The target was a MYND-type domain-containing protein from the alga Aureoumbra lagunensis.

Target sequence: MQDDADAQCNLGYCYYNGHGVEQSYETALEFYRRAADKTSMYRDSFIECYIAGCGIDAANDIKLYRVLDRKARGGCRHAREYLREKASTNAQAAYRFSRYLRSQGDALAQEYFDRARNMGLDNLRNFPICASCGNVGLDVSLCGRCRRKYFCGPACIQKAWQVHRHECSRS

The starting binder, a 72-residue minibinder: KPKFFSHPFLFGSKFAAELAKMVLKGRKAGKTVTEEQVVKLAKKIFGGKVSAEKIKKYLKVFRSLKKALKKQ

Co-folded model of the target and the binder:
Amino acid sequence: MQDDADAQCNLGYCYYNGHGVEQSYETALEFYRRAADKTSMYRDSFIECYIAGCGIDAANDIKLYRVLDRKARGGCRHAREYLREKASTNAQAAYRFSRYLRSQGDALAQEYFDRARNMGLDNLRNFPICASCGNVGLDVSLCGRCRRKYFCGPACIQKAWQVHRHECSRS
Amino acid sequence: KPKFFSHPFLFGSKFAAELAKMVLKGRKAGKTVTEEQVVKLAKKIFGGKVSAEKIKKYLKVFRSLKKALKKQ
């Protein structure tokens, strides 16, 4: 019920700040998680506490949403829903949610990828682009040998090989 | 501080926040918070204007806090 979730959240706050107890970030997170489990009203409190505990700069959208993608893949539905909600207004979140959905076999992955593109995803340095044909999308992968360039597959690697072979060294 | 990375206030009433603090402090000291103390706290925060219905609600919050702590 709502009263139980409020109690969990208030206990989390006390541990987060050391009010009446020795401060404990781990304990605070557990109480916030329990509150979020009971009602989505406390999802943001839990996720924000988790992010703070990871030492992530709020301005670093790339790292922030990469970490939340990883947590969602680990089974955290609160991280998944936080990502999905942020994907409506943030290009990096939409991109990371698209990759999460692809990892789950979810057909909506392409739709969220297209949303990230349509939002003007300006962080292209972390956006996988095929070095051979310029294709951008979920279907490009790092070169298995050097892990420094993205390609659509063997055909694209082969087309680029005259140039790429001179920079391709095992990392 | 960016709002995204801060928890400036408890979610819920000021009473629930102070009650949680009081319960945790008592637990650390090995002392059991009584329902009489809970009522006294409610009167302090709300200026003595506490109906029987509100007292019943505040004691429910107190029991919820104790239950939440047992699962730790």

The site was largely helical. It took in much of the target from Asp3 to Asn17, the loop from His19 to Val21, and further residues including Phe31, Tyr32, Met41, Tyr42, Ser45 and Glu48. All structures and outcomes described here were predictions, with no measured affinities behind them. Each design was made by mutating the current lead, initially the starting binder, and was then compared with it.

## Design 1: Val61Leu

Val61, in the binder's third helix, was changed to leucine. Its original contacts were unknown because the starting binder could not be placed reliably on the target. The design was superior by the score and became the current lead. Leu61 rested against target Ala7, suggesting that the longer side chain helped seat the helix; leucine also favors helices more than valine does.

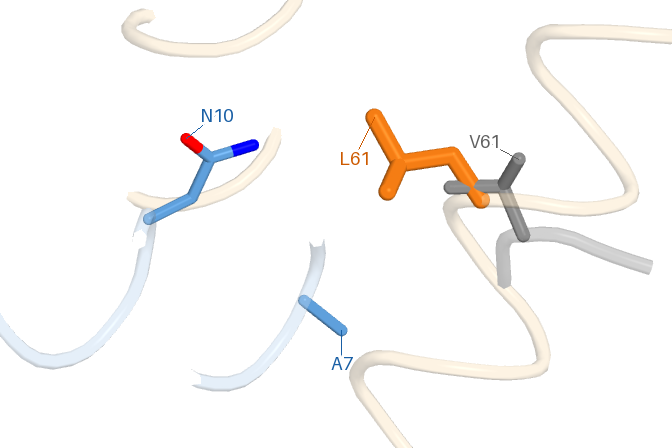
Val61Leu near target Ala7 and Asn10, with the old side chain gray, the new one orange and target residues blue. Only one of the repeated predictions is pictured each time, with dashes for its possible hydrogen bonds; some don't hold up in repeat predictions, and the text doesn't count them.

## Design 2: Ser13Arg

Ser13Arg replaced a first-helix serine that had no consistent target contact. By the score, the result was inferior, and it was discarded. Arg13 formed a salt bridge with target Asp6, but binder Phe11 lost its packing on that aspartate and its backbone hydrogen bond to target Asn10. In this setting, the losses may have outweighed the gains.

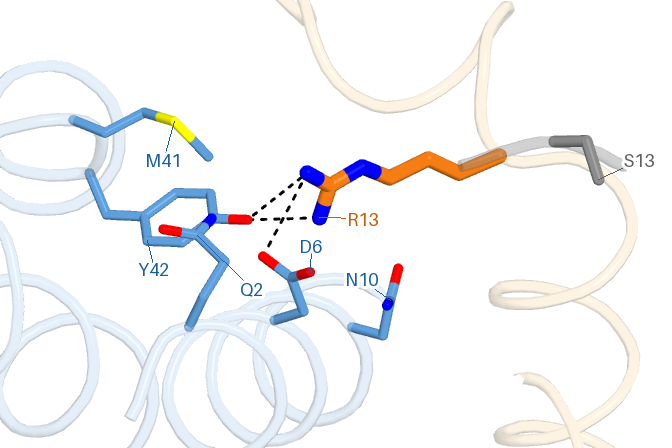
Ser13Arg with target Asp6, Asn10, Met41 and Tyr42.

## Design 3: Leu61Met/Ser64Lys/Ala68Ser

These mutations all fell in the third helix, where Leu61 touched target Ala7, Ser64 touched target Asp3, and Ala68 grazed the surface around target Gln8 and Leu11. The design proved far inferior by the score and was dropped. No reliable binding arrangement emerged, so the damage could not be traced to one mutation.

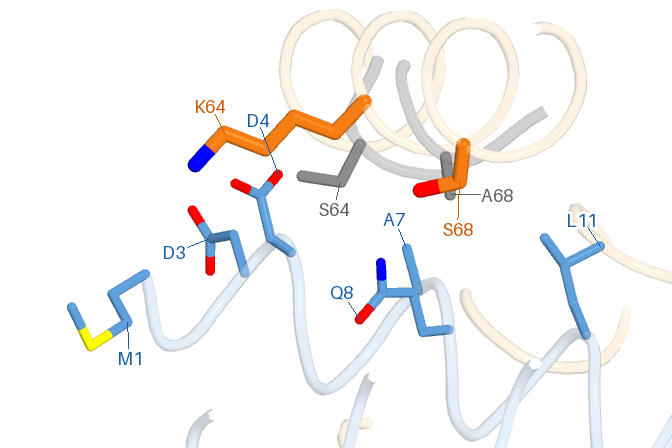
Ser64Lys/Ala68Ser with target Asp3, Asp4, Ala7, Gln8 and Leu11.

## Design 4: Phe9Ser

Phe9Ser removed an aromatic ring from the binder's N-terminal loop that had only brushed target Cys9, Tyr13, Tyr32 and Ser45. The score was essentially unchanged, and the current lead stayed. Ser9 lightly touched target Cys9 and Tyr42. The ring apparently contributed little.

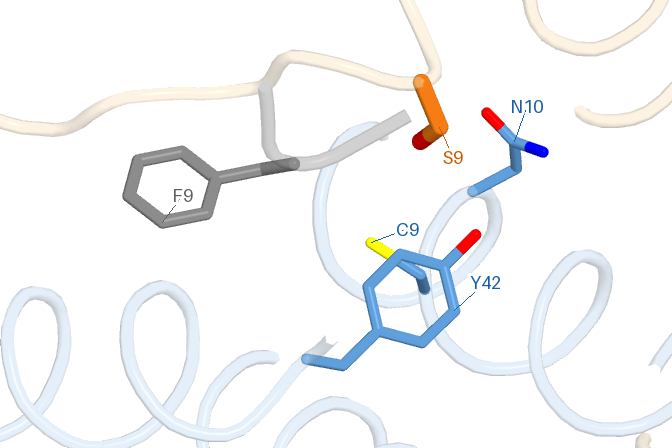
Phe9Ser near target Cys9, Asn10 and Tyr42, with the old binder overlaid on the new pose.

## Design 5: Leu24Tyr/Ser64Met/Lys67Ile

Before mutation, first-helix Leu24 nestled among target Leu11, Cys14, Tyr15 and Val21. Binder Ser64 touched target Asp3, and binder Lys67 formed a salt bridge with target Asp4. Far inferior by the score, this combination was rejected. The binder could no longer be placed with confidence, perhaps because tyrosine crowded the hydrophobic patch or because the salt bridge was gone.

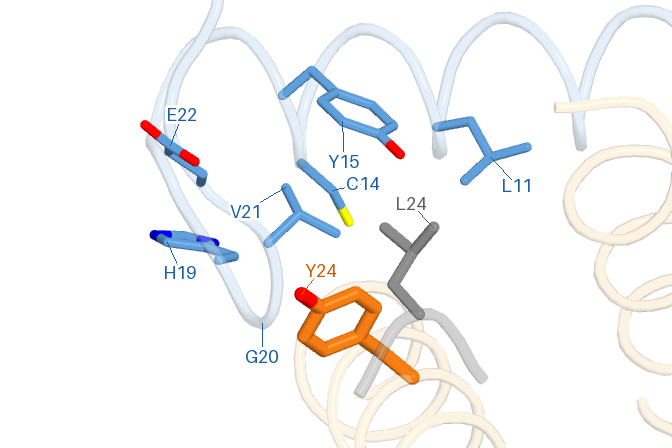
Leu24Tyr among target Leu11, Cys14, Tyr15 and Val21.

## Design 6: Gln72Met

The binder's last residue, Gln72, lay against target Phe31. Replacing it with methionine gave a design that was superior by the score and became the current lead. Met72 kept the contact, and its nonpolar side chain probably suited the aromatic ring better than an amide did. Elsewhere, the binder's N-terminal loop gained contacts with target Tyr16 and Tyr32.

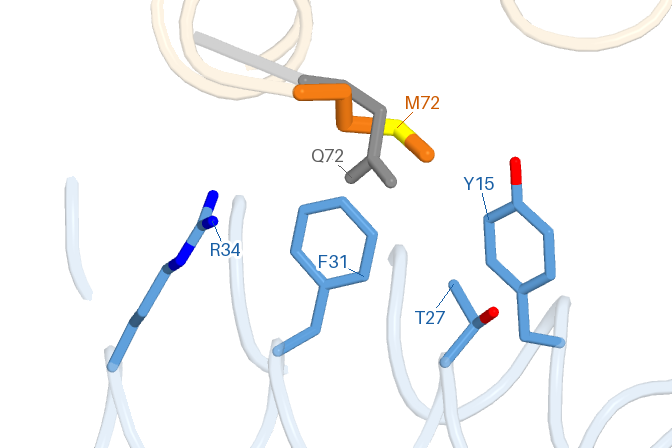
Gln72Met beside target Tyr15, Thr27, Phe31 and Arg34.

## Design 7: Phe9Asn/Ala16Gly/Ala68Leu

In the current lead, Phe9 contacted target Cys9 and Tyr42 and made a backbone hydrogen bond to target Tyr32. First-helix Ala16 grazed target Asn10, while binder Ala68 touched target Gln8. The triple mutant was superior by the score, and all three mutations were carried forward.

Leu68 spanned target Ala7, Gln8 and Leu11, whereas Asn9 retained packing on target Tyr42 and Gly16 remained marginal. Fuller hydrophobic packing at position 68 was a plausible cause, although it was not tested alone.

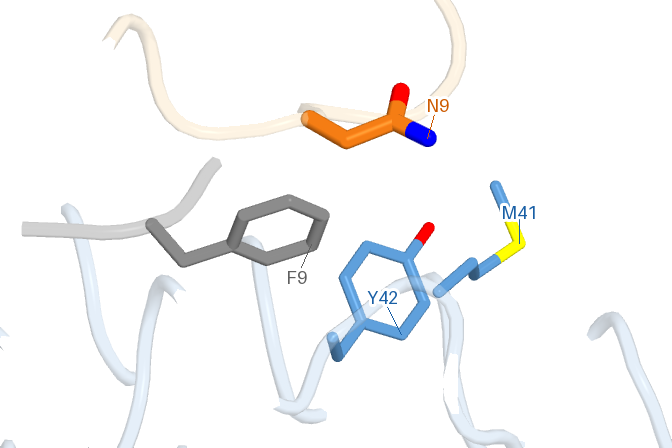
Phe9Asn near target Met41 and Tyr42, with the old binder overlaid on the new pose.

## Design 8: Leu61Phe

Leu61Phe enlarged a side chain that now lay against target Asp6 and Ala7. The score marked this design as far inferior, so leucine stayed. Phe61 kept those partners and also reached target Asn10, but binder Ser64 lost its hydrogen bond to target Asp4. The rigid ring may have shifted the helix, a reminder that extra contact need not mean a better fit.

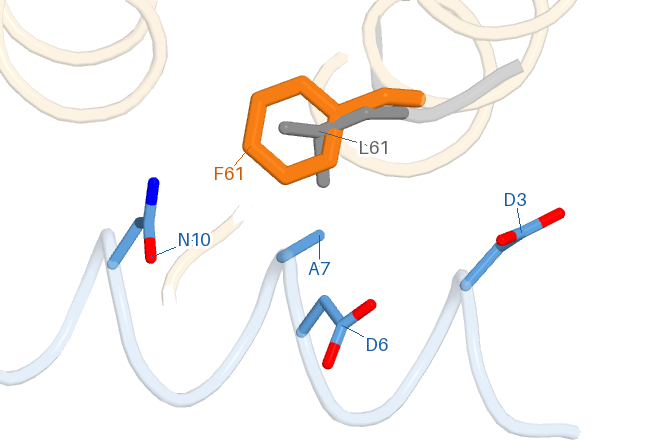
Leu61Phe with target Asp3, Asp6, Ala7 and Asn10.

## Design 9: Pro2Ile/Phe4Met/Leu69Gly

Both ends of the binder were mutated. Pro2 had touched target Ala52 and made a backbone hydrogen bond to target Tyr16; Phe4 had contacted target Tyr16, Glu48 and Cys49; and Leu69 had covered target Leu11. The outcome was far inferior by the score, and nothing was kept. No dependable complex was predicted. Glycine may have loosened the third helix while removing hydrophobic contact, but the loop mutations could also have been responsible.

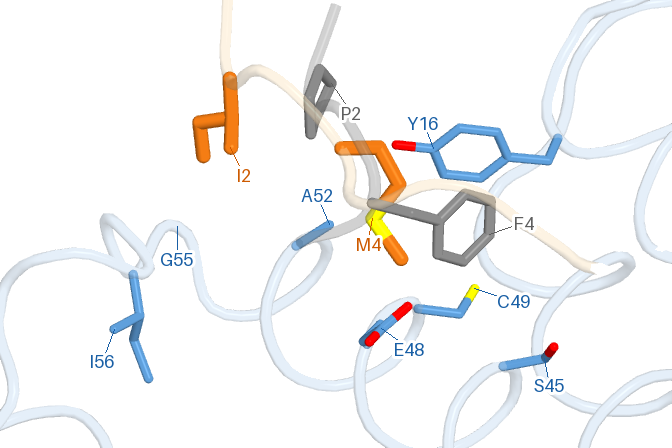
Pro2Ile/Phe4Met with target Tyr16, Glu48, Cys49 and Ala52.

## Design 10: Ser13Arg/Lys21Ala/Lys40Glu/Leu65Ile

Of the residues replaced, Ser13 and second-helix Lys40 had no consistent target partner. First-helix Lys21 leaned on target His19, and third-helix Leu65 on target Ala7 and Leu11. Superior by the score, this design took over as the current lead.

Ala21 and Ile65 preserved those contacts, Glu40 stayed free, and Arg13 grazed target Asn10. New hydrogen bonds joined binder Ala17, through the backbone, to target Asn10, and binder Glu18 to target His19. Trimming Lys21 may have let the first helix settle closer, though no mutation could be credited individually. Ser13Arg, unfavorable alone earlier, was carried along without evidence that it helped.

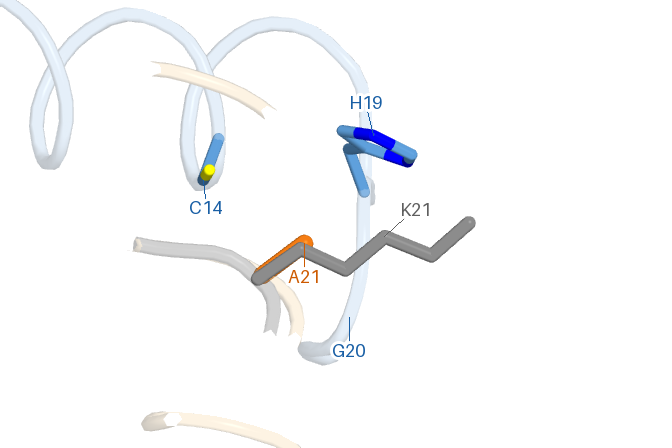
Lys21Ala beside target Cys14, His19 and Gly20.

## Design 11: Gly12Glu/Lys14Glu/Lys71Glu

Glutamate replaced loop Gly12, first-helix Lys14 and third-helix Lys71, none of which steadily touched the target. This design was superior by the score and became the current lead. Glu71 just reached target Arg34, while the other new glutamates found no partner. Binder Lys3 and Phe5 took over target Tyr16 from binder Phe4, and Lys3 gained a backbone hydrogen bond to target Asn17. The mutated residues' own contacts did not explain the gain.

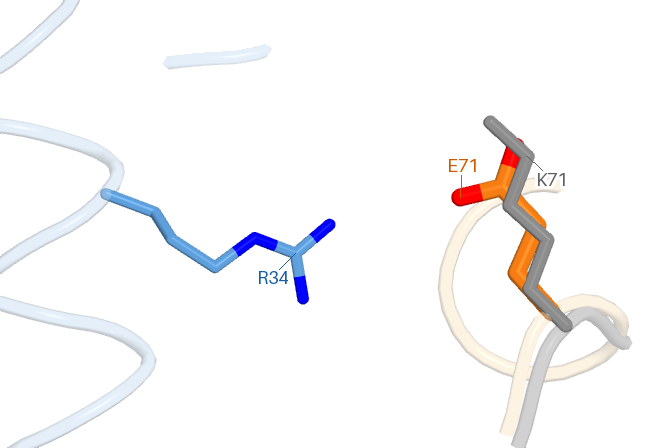
Lys71Glu beside target Arg34.

## Design 12: Pro8Ala/Glu18Gln/Ala21Val

Loop residue Pro8 had rested on target Met41 and Tyr42, while binder Glu18 hydrogen-bonded to target His19 and binder Ala21 lay against it. Mutating all three was inferior by the score, and the current lead stood. Val21 still touched the histidine, but Ala8 and Gln18 had no steady contacts. Loss of the proline's packing and the carboxylate's hydrogen bond probably contributed.

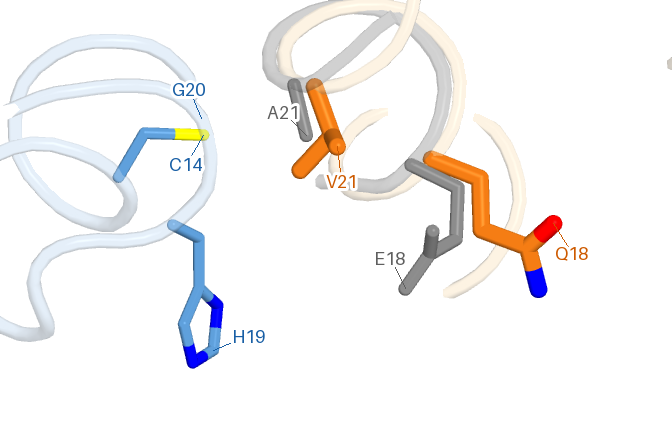
Glu18Gln/Ala21Val with target Cys14, His19 and Gly20.

## Design 13: Ile65Arg

Ile65Arg put a long, charged side chain where isoleucine had met target Ala7. By the score the design was far inferior, and it was set aside. Arg65 still touched that alanine, so the contacts offered no explanation. One possibility was the cost of partly burying a charge against a nonpolar surface.

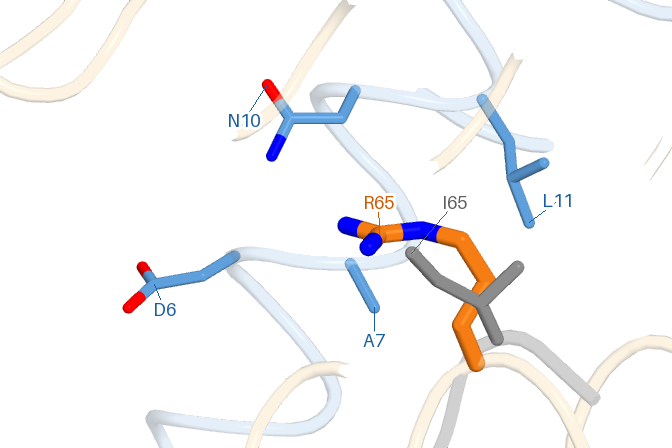
Ile65Arg with target Asp6, Ala7, Asn10 and Leu11.

## Design 14: Phe4Tyr/Ala21Leu/Lys25Thr

Binder Phe4, Ala21 and Lys25 had contacted target Tyr13, His19 and Gly20, respectively. Their joint replacement was inferior by the score and was not retained. Leu21 kept its partner, but Tyr4 disengaged and Thr25 only skimmed the glycine. The hydrogen bond from binder Glu18 to target His19 also vanished, suggesting a poorer fit for both the N-terminal loop and the first helix.

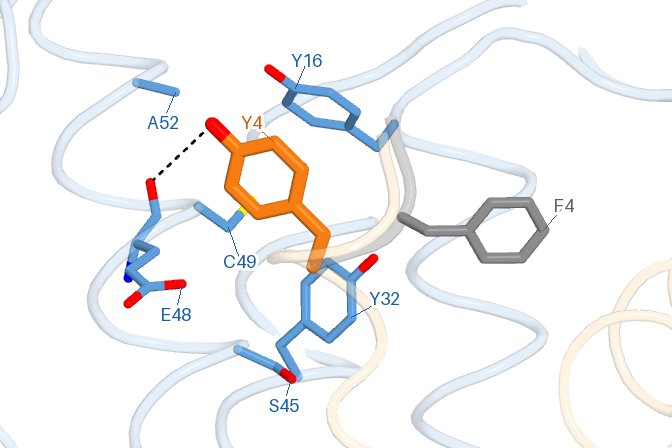
Phe4Tyr near target Tyr16, Tyr32, Ser45 and Glu48, with the old binder overlaid on the new pose.

## Design 15: Ser6Lys/Leu24Tyr/Lys25Glu

Loop residue Ser6 had hydrogen-bonded to target Ser45 and Glu48. Binder Leu24 occupied the patch around target Cys14 and Tyr15, and binder Lys25 touched target Gly20. The mutant was far inferior by the score and was abandoned, with no trustworthy placement on the target. Both designs containing Leu24Tyr had now behaved this way, which cast suspicion on the tyrosine, although losing the serine hydroxyl could also have mattered.

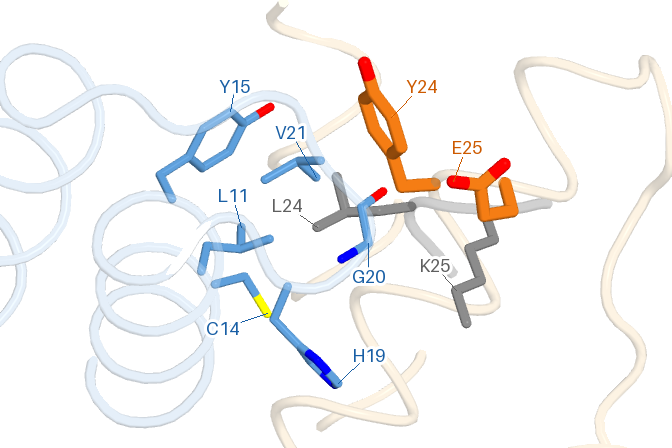
Leu24Tyr/Lys25Glu with target Leu11, Cys14, Tyr15, Gly20 and Val21.

## Design 16: Phe4Asn/Leu68Phe/Leu69Trp

Here Phe4, which touched target Tyr13, became polar, and two leucines became aromatic. Both leucines had contacted target Leu11, with Leu68 also covering target Ala7 and Gln8. The current lead remained, as this design was far inferior by the score. Asn4 moved to target Tyr32, Phe68 exchanged target Leu11 for Asp4, and Trp69 scarcely reached that leucine. The larger rings may have fitted poorly between the helices, though the loop lost contacts too.

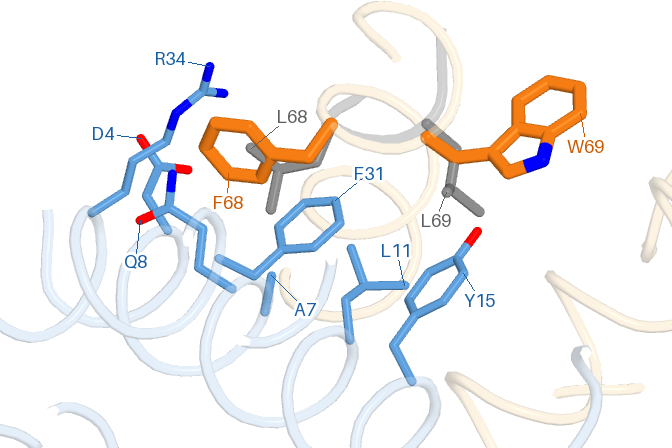
Leu68Phe/Leu69Trp with target Asp4, Ala7, Gln8 and Leu11.

## Design 17: Phe4Tyr/Arg27Thr/Ile65Asn

Before these mutations, Phe4 lay on target Tyr13, first-helix Arg27 brushed target Tyr15, and Ile65 met target Ala7. The design came out far inferior by the score and was rejected. Tyr4 held its contact, Thr27 had none, and Asn65 only grazed target Ala7 and Leu11. Together with Ile65Arg, this suggested that position 65 needed a nonpolar side chain.

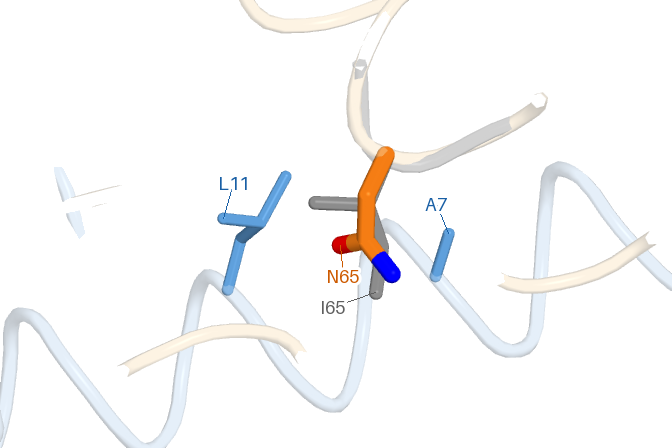
Ile65Asn beside target Ala7 and Leu11.

## Design 18: Gly16His

Gly16His added a side chain where the first helix only just met target Asn10. The score showed an inferior design, and glycine was kept. His16 packed against that asparagine and hydrogen-bonded to it, but binder Lys3 and Phe5 lost target Tyr16, and Lys3 lost its bond to target Asn17. The added bulk may have displaced the N-terminal loop.

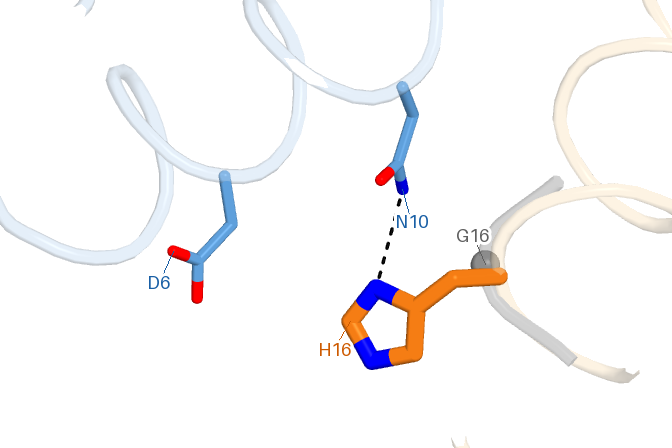
Gly16His beside target Asp6 and Asn10.

## What the predictions favored

Design 11 was the best overall, far superior to the start by the score and with a confidently predicted interface. It carried Phe9Asn/Gly12Glu/Ser13Arg/Lys14Glu/Ala16Gly/Lys21Ala/Lys40Glu/Val61Leu/Leu65Ile/Ala68Leu/Lys71Glu/Gln72Met.

Final sequence: KPKFFSHPNLFEREFGAELAAMVLKGRKAGKTVTEEQVVELAKKIFGGKVSAEKIKKYLKLFRSIKKLLKEM

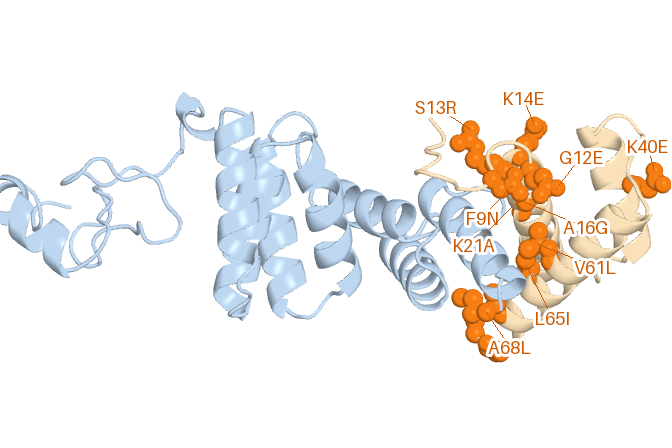
The final complex, with the target pale blue, the binder pale orange and side chains that differ from the start as orange spheres.

The predictions favored aliphatic side chains against the target's first helix. Binder Leu61, Ile65, Leu68 and Leu69 together covered target Ala7 and Leu11, while binder Leu24 sat among target Leu11, Cys14, Tyr15 and Val21. Single mutations gave the clearest evidence: leucine was preferred to valine or phenylalanine at position 61, isoleucine to arginine at 65, and methionine to glutamine at 72, against target Phe31.

Around this core, the favored design had a small residue at 21 and a hydrogen-bonding glutamate at 18 beside target His19. Binder Ser64 bonded to target Asp4, and binder Ser6 to target Ser45 and Glu48. The loop also supplied rings: Pro2 and Phe4 on target Tyr13, Phe5 among target Tyr16, Tyr32 and Cys49, and Pro8 on target Met41 and Tyr42. These preferences were less certain, resting on modelled contacts and combined mutations.

The predictions argued against aromatic bulk at 61, arginine at 65 and histidine at 16, and more tentatively against aromatic replacements for the leucines at 24, 68 and 69. For predicted binding to this target, the changes to avoid were those that crowded the aliphatic face, made it polar, or bought a local contact at the expense of established ones.